Substitutions in a minibinder against a YybH family protein

A tyrosine sat on the target's beta sheet, offering a binder a flat aromatic ring amid a mixture of hydrophobic and polar side chains. The target was a YybH family protein from an unclassified Paraflavitalea, and the binder was a helical design of 67 residues. All structures and outcomes here were predicted by computation, and none was checked by experiment.

Target sequence: MLDTKKLEQAFGQGARSRKAEAAHRGFAGAVAALETFYYAFNNRDIDAMHDVWDEVDQIQLNNPVGGIIRGREEVMALYTRIFYGHARVWVELSDIFYYASEEMVVFAGTEHGAFTREGITIPLKIRTTRLFTYRDHHPHQWVQVHHHGSIDDADVLQRYQAAVL

Starting binder: MRMSKEEMKEILQALFAELRSGSLTPAERRDLASVLRFVLRNFARRFGDDDDGDLEYFRELFDSLKM

Backbone model:
């Protein structure tokens, strides 16, 4: 039986950019990259979001609203639509478990948050995984290469889909 | 560059161990299996031509999960 590895931190609207720390090898750098993702998302910082994802074609995003998005151009187009669209979205990742090697970390947890469109706010709950890898060439940093999100509540899923697609 | 072959094997083993542990709900298993499929696809793309049996081994482990 493997010991469950848990990260006691949560990353939400208070997340800060830790890009300099994400350049360091080791688990703490991976955690810094994870926090920087939530900084970028919750502050609608498209440039920071660009830097958090790896620059290779093999990155993948399994969208909680449905569909698999492959490649850097398509992943960034999604975040552009969310950040500059009509809905305001925020999320916080908590209950984080992880599976790690020296240069790869899978974080698995629950995102709680909300989206607001046209004055109506709907809570979000998304089961979330994020895979980070250490890029051992310039620029040297931990970067995200895969994300999977799942929304179990069918009504929330339909409403979120309509708000962001 | 990308993760070494040994780093990818290490993470694959950890994911398989968790998926076999019985500690996850069916939904959680599907979520984690999605990450595993991604890692395994990239392993196959980069190392599928190696003549050492590693890809066949991990594919058999994945099939054994009955996902």
């Amino acid at each position: 039986m493997l010991d469950t590895k848990k990260l006691e931190q949560a990353f939400g609207q208070g997340a800060r950019s830790r890009k300099a720390e994400a350049a360091h090898r080791g688990f703490a750098g991976a955690v810094a990259a994870l926090e920087t993702f939530y900084y970028a998302f919750n502050n609608r910082d498209i440039d920071a979001m660009h830097d958090v994802w790896d620059e290779v074609d093999q990155i993948q995003l399994n969208n909680p609203v449905g569909g698999i998005i492959r490649g850097r151009e398509e992943v960034m187009a999604l975040y552009t639509r969310i950040f500059y669209g009509h809905a305001r979205v925020w999320v916080e990742l908590s209950d984080i478990f992880y599976y790690a090697s020296e240069e790869m970390v899978v974080f698995a947890g629950t995102e709680h948050g909300a989206f607001t469109r046209e004055g109506i706010t709907i809570p979000l709950k998304i089961r979330t995984t994020r895979l980070f890898t250490y890029r051992d060439h310039h620029p040297h940093q931990w970067v995200q290469v895969h994300h999977h999100g799942s929304i179990d509540d069918a009504d929330v899923l339909q409403r979120y889909q309509a708000a962001v697609l | 560059m990308r993760m070494s072959k040994e780093e990818m094997k290490e993470i694959l083993q950890a994911l398989f161990a968790e998926l076999r542990s019985g500690s996850l709900t069916p939904a959680e298993r599907r979520d984690l299996a999605s990450v595993l499929r991604f890692v395994l696809r990239n392993f196959a793309r980069r190392f599928g031509d190696d003549d050492d049996g590693d890809l066949e081994y991990f594919r058999e482990l994945f099939d054994s999960l009955k996902m």

The binder's first helix lay along target Y99 to M104, while its second crossed the sheet from target R127 to Q58. Each round altered the parent sequence, meaning the best design so far, and was judged against it.

Round 1 combined E10I, I11W and F38W. Binder E10 had touched target S101, I11 had met target Y99, A100 and M104, and F38 had nestled among target Q58, Q60, L131, V145 and H146. Incorporating the three was predicted to reduce affinity greatly. I10 made no lasting contact, W11 spread to target L2 and V106, and W38 added a hydrogen bond to the target's Q58 backbone. The added bulk may have fitted poorly, but no single substitution could be blamed.

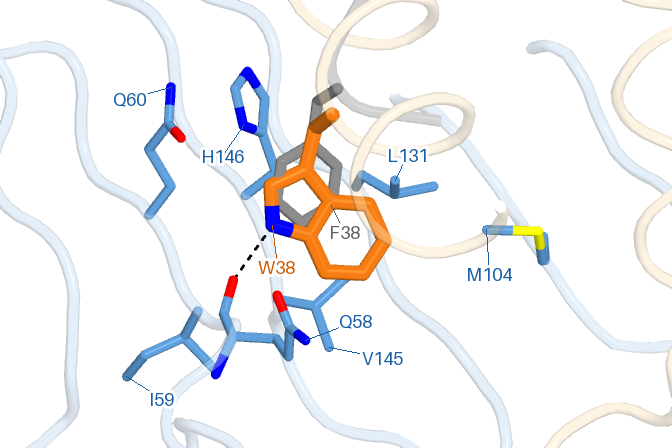
F38W near target Q58, Q60 and L131, with the old side chain gray, the new one orange and target residues blue. Only one of the repeated predictions is pictured each time, with dashes for its possible hydrogen bonds; the discussion ignores those that don't recur across predictions.

Round 2 paired E7R with S34H. Binder E7 had hydrogen-bonded to target S101 and the backbone of E102 and E103, and binder S34 to target N62 and H148. The variant's predicted affinity appeared lower than the parent's. R7 formed salt bridges with both target glutamates and H34 rested on target H148, but the original hydrogen bonds were gone. Pairing opposite charges apparently did not repay those losses.

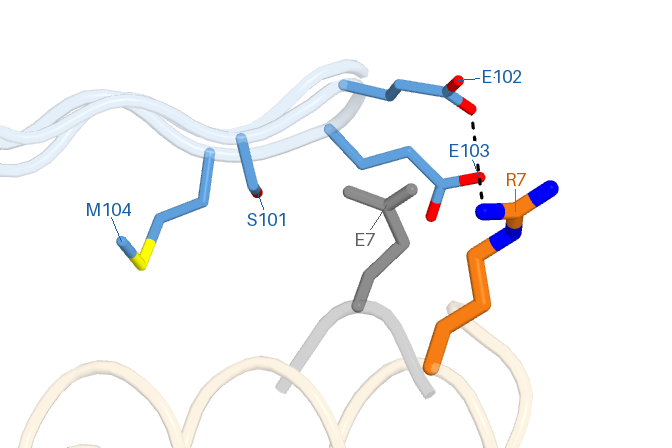
E7R beside target S101, E102 and E103.

Round 3 tried D31L and F38S. Binder D31 had a salt bridge to target R127 and hydrogen bonds to H148 and S150, while binder F38 occupied its pocket by target L131. The variant was modelled to associate far less readily, and it could not be placed reliably on the target. Stripping charge from a polar site and a ring from a partly hydrophobic one probably undid two anchors together.

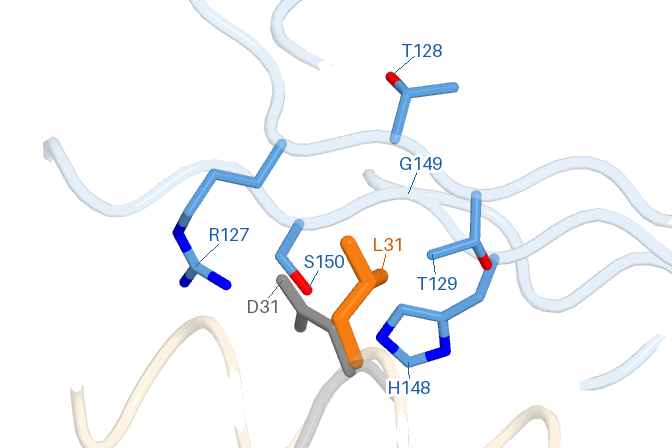
D31L overlaid on the parent's pose, near target R127, H148 and S150.

Round 4 introduced R2T, E18V and R59Q. Of the old residues, only E18 had a consistent partner, target Y99. If tested, this variant would be expected to trail the parent. V18 still met the tyrosine, T2 grazed target H137, and Q59 stayed off the interface. Binder E10, I11 and L15 all lost contacts, suggesting that the first helix had shifted.

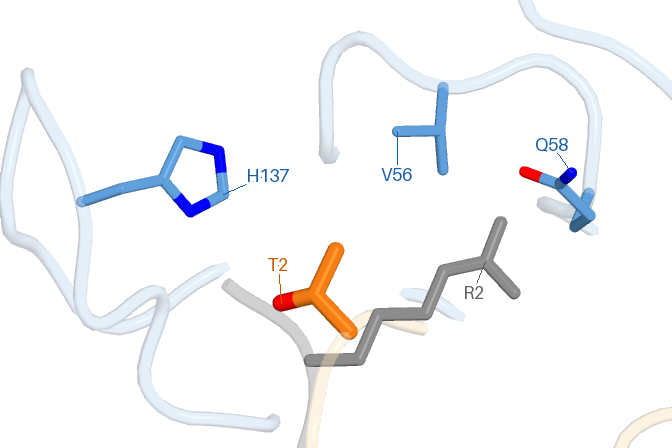
R2T with target V56, Q58 and H137.

Round 5 made E7A and E18L, replacing the glutamates at the target's S101 loop and at its Y99. According to the model, the pair likely diminished binding. A7 touched target E103 without hydrogen bonding, and L18 stayed on Y99. Binder E10, I11 and L15 shed the same contacts as before, so the first helix may again have loosened.

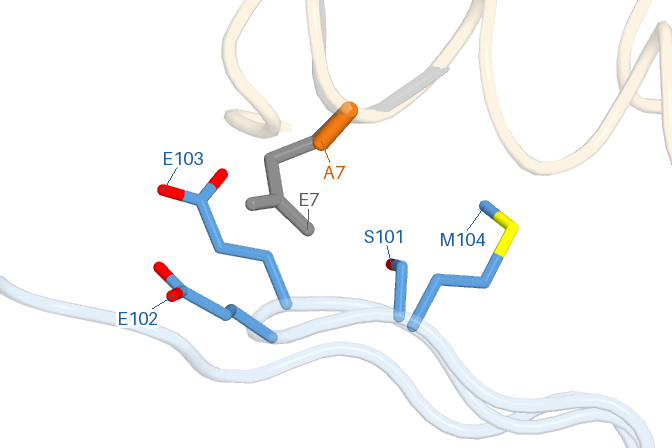
E7A beside target S101 through M104.

Round 6 brought M3H and L15I. Binder M3, in the opening loop, had lain on target M104 and T133, and binder L15 on target Y99. Incorporating both was predicted to reduce affinity. H3 instead hydrogen-bonded to target E103, while I15 left Y99 and only brushed target V106. Lost hydrophobic packing was a plausible cause.

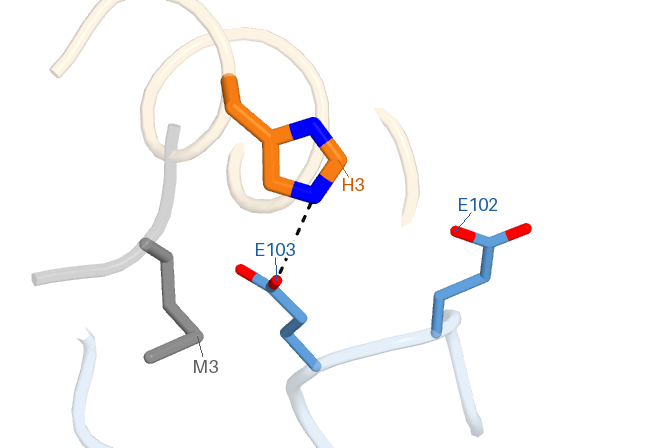
M3H near target E102 and E103, with the old binder overlaid on the new pose.

Round 7 combined M1H, L15W and L32Y. Binder M1 had no regular partner, whereas both leucines leaned on target Y99 from separate helices. Computed affinity seemed far lower than the parent's, and no dependable binding arrangement emerged. Two large rings may have crowded the space between the helices and the tyrosine.

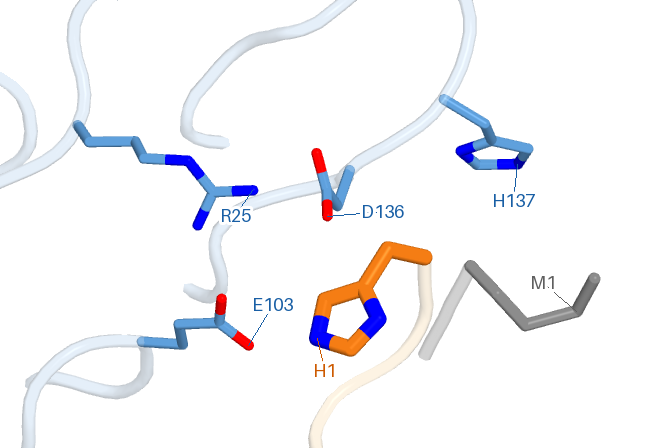
M1H overlaid on the parent's pose, near target E103, D136 and H137.

Round 8 tested R2F and E10Q. Binder R2 had been largely free of the target, and E10 had touched target S101. The variant was predicted to associate about as readily as the parent, which was kept. F2 settled against target H137, and Q10 preserved the S101 contact. Extra packing at this edge apparently added little.

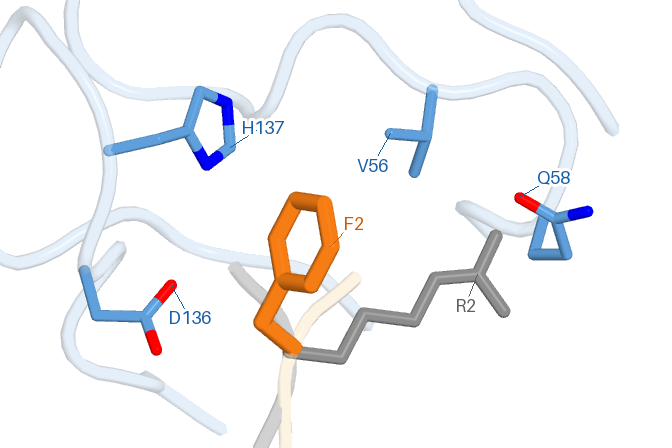
R2F near target V56, D136 and H137.

Round 9 joined E10T, A27E and R41K. Binder E10 had met target S101, A27 had a backbone hydrogen bond to target R127, and R41 had hydrogen-bonded to target Q60. In a test, the variant would be expected to fall behind. T10 and E27 kept their partners, with E27 also lying against R127. K41 lost the Q60 bond yet remained near the positive target R70, so the shorter lysine may have retained a repulsion without its compensation.

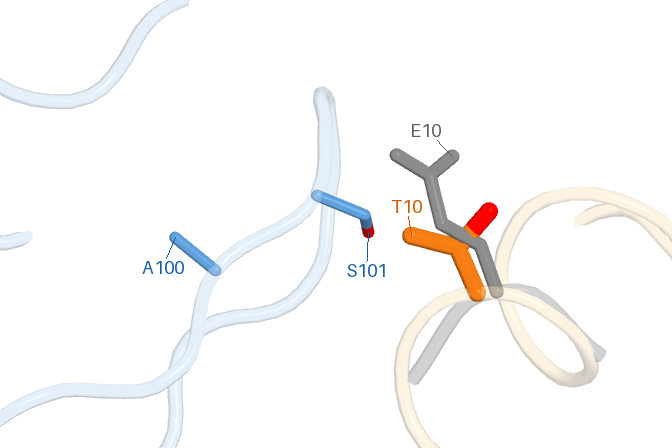
E10T beside target A100 and S101.

Round 10 made M3E and E18F, where the old residues had touched target M104 and T133, and target Y99, respectively. The model indicated that this likely weakened binding. Both kept those neighbours, and E3 added a hydrogen bond to T133, but binder E7, I11 and V39 lost contacts. Valine, leucine and phenylalanine at position 18 had now all appeared in poorer variants, hinting that glutamate suited it, although none was tried alone.

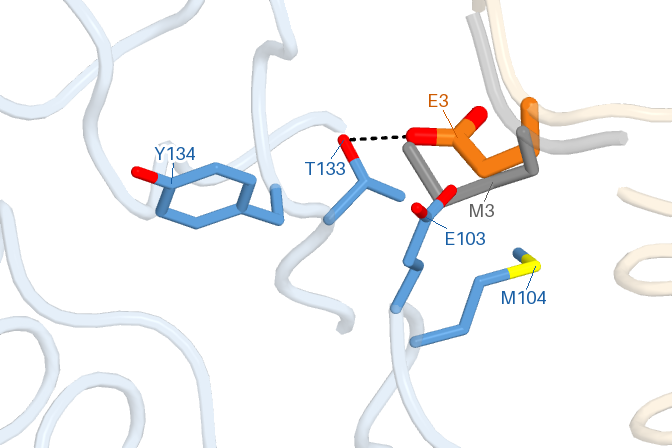
M3E near target M104, T133 and Y134.

Round 11 paired E7L with F38L, altering the hydrogen bonder at the target's S101 loop and the ring beside target V145 and H146. Incorporating these was predicted to cut affinity sharply, leaving no trustworthy bound structure. Leucine's side chain cannot hydrogen-bond, and it probably also filled the pocket less fully than phenylalanine.

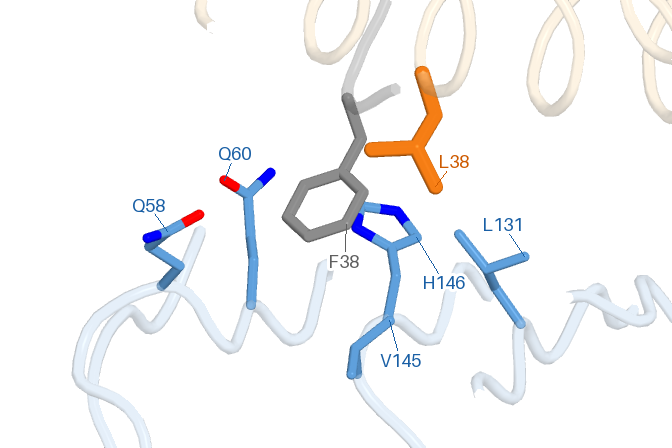
F38L among target Q60, L131, V145 and H146.

Round 12 paired I11F with A27E. Binder I11 had touched target Y99, A100 and M104, and A27 had its backbone bond to target R127. The variant's predicted affinity appeared higher, and it became the parent sequence. F11 lay against target S101, M104, V106 and L131, while E27 kept the backbone bond and added packing on R127. Binder D31 lost its bond to target S150. The phenyl ring plausibly reached the hydrophobic patch better than isoleucine, with less bulk than tryptophan, though the gain belonged to the pair.

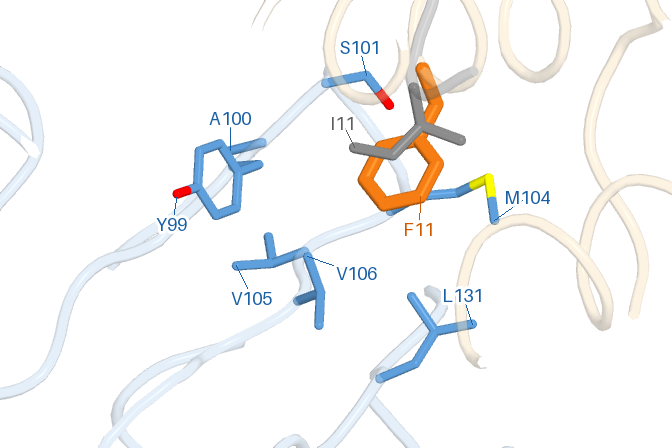
I11F near target M104, V106 and L131.

Round 13 introduced L15F, E18I and V35Y. Binder L15 and E18 had rested on target Y99, and V35 on target V106, T129 and L131. This variant was modelled to associate far less readily than the new parent, with no credible placement. A tyrosine where valine had sat close against the sheet may have wedged the proteins apart.

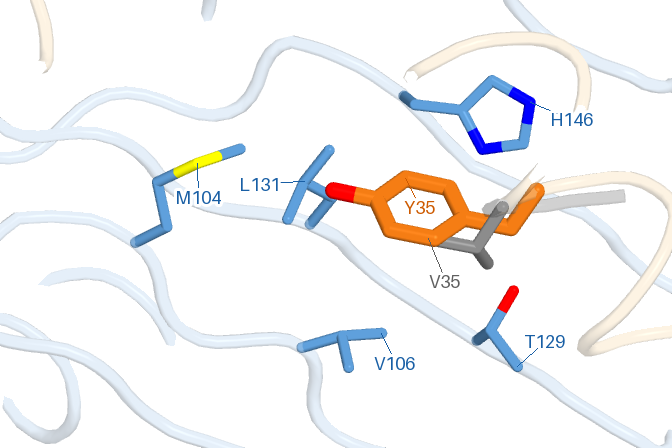
V35Y overlaid on the parent's pose, near target V106, T129 and L131.

Round 14 combined E10S, E27R and R45A. Binder E10 had skimmed target S101, E27 had engaged target R127, and R45 had lain on target Q58. If tested, the variant would be expected to finish far behind. S10 and A45 held no stable contacts. R27 gained a salt bridge to target D152 but put positive charge beside R127, and that repulsion, with the lost packing, may have outweighed it.

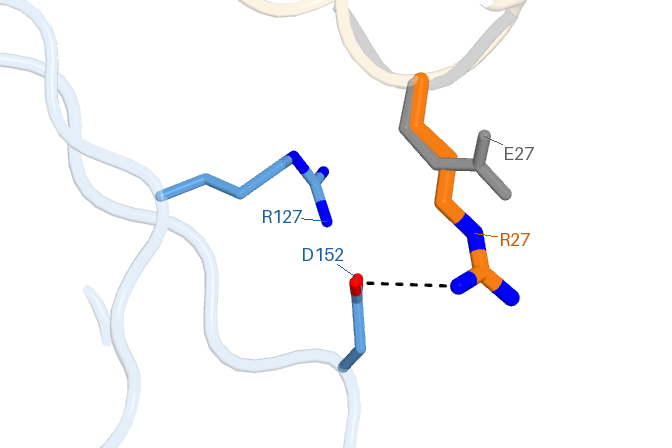
E27R with target R127 and D152.

Round 15 brought E7A and F38W together. In this parent, E7 had bonded to the target's E102 backbone, and F38 had filled its usual pocket. By the model's account, the pair likely left binding about unchanged, so the parent stayed. A7 touched target E103, while W38 kept the pocket contacts and bonded to the target's Q58 backbone. Tryptophan thus seemed tolerable here, casting suspicion on its companions in round 1, although a gain and a loss could have cancelled.

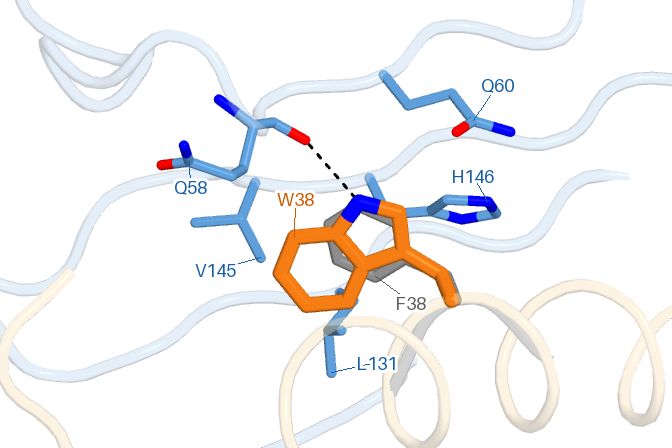
F38W among target Q58, Q60, L131 and H146.

Round 16 tried L24W, F38D and R41E. Binder L24, in a loop, had grazed target Y99, F38 had occupied the pocket, and R41 had bonded to target Q60 near R70. Incorporating all three was predicted to lower affinity severely, and the binder's position became uncertain. Burying an aspartate beside target L131 and V145 probably cost more than any attraction between E41 and target R70 could return.

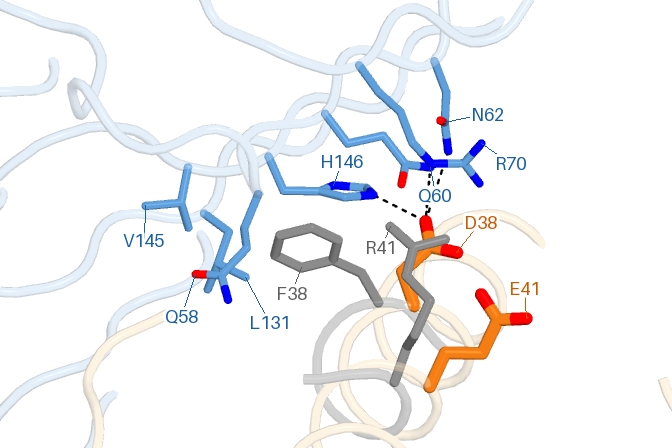
F38D and R41E near target Q60, R70, L131 and V145.

Round 17 combined M3V, A14G and E28H. Binder M3 had lain on target M104 and T133, A14 had lacked a lasting partner, and E28 had only just reached target R127. Computed affinity seemed higher, and the variant replaced the parent. V3 kept methionine's contacts, G14 remained uninvolved, and H28 settled against target Y99 and A108. Binder E7 also gained a bond to the target's M104 backbone, and binder L32 reached target V106. The histidine ring's packing was the most visible explanation, but it was not isolated.

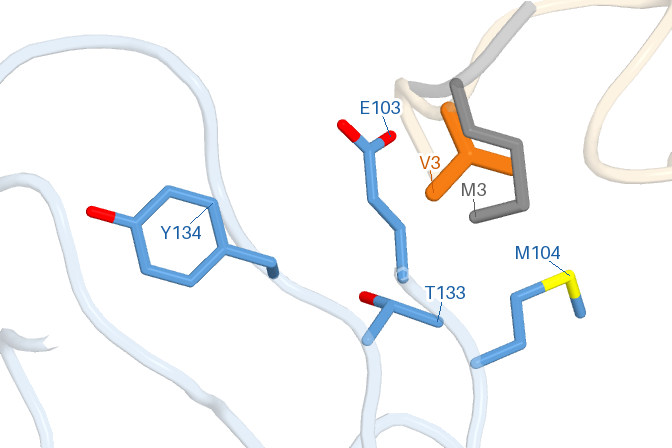
M3V beside target M104 and T133.

That variant was the best overall, carrying M3V, I11F, A14G, A27E and E28H, and it was predicted to bind better than the starting design.

Final binder: MRVSKEEMKEFLQGLFAELRSGSLTPEHRRDLASVLRFVLRNFARRFGDDDDGDLEYFRELFDSLKM

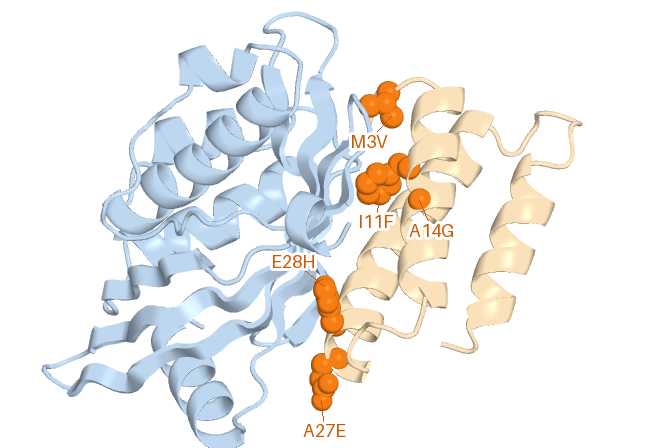
The final complex, with the target pale blue, the binder pale orange and the substituted side chains as orange spheres.

Although substitutions always came in groups, the predictions favored a hydrophobic centre of well-matched sizes. This meant binder F11 on target M104, V106 and L131, a compact V35 against the sheet, and an aromatic residue at 38 in the pocket by target V145 and H146. Around target Y99, they favored binder L15, L32, H28 and E18, the last of which also formed a salt bridge with target K5 in the final complex.

At the polar margins, the predictions favored acidic binder residues at 27 and 31 facing target R127, S34 bonding to target N62 and H148, and R41 bonding to target Q60. Binder E7 suited the target's S101 loop, though it was dispensable in one pairing. They disfavored variants with a nonaromatic residue at 38, large rings at 15, 32 or 35, a hydrophobic residue at 18, or arginine at 27.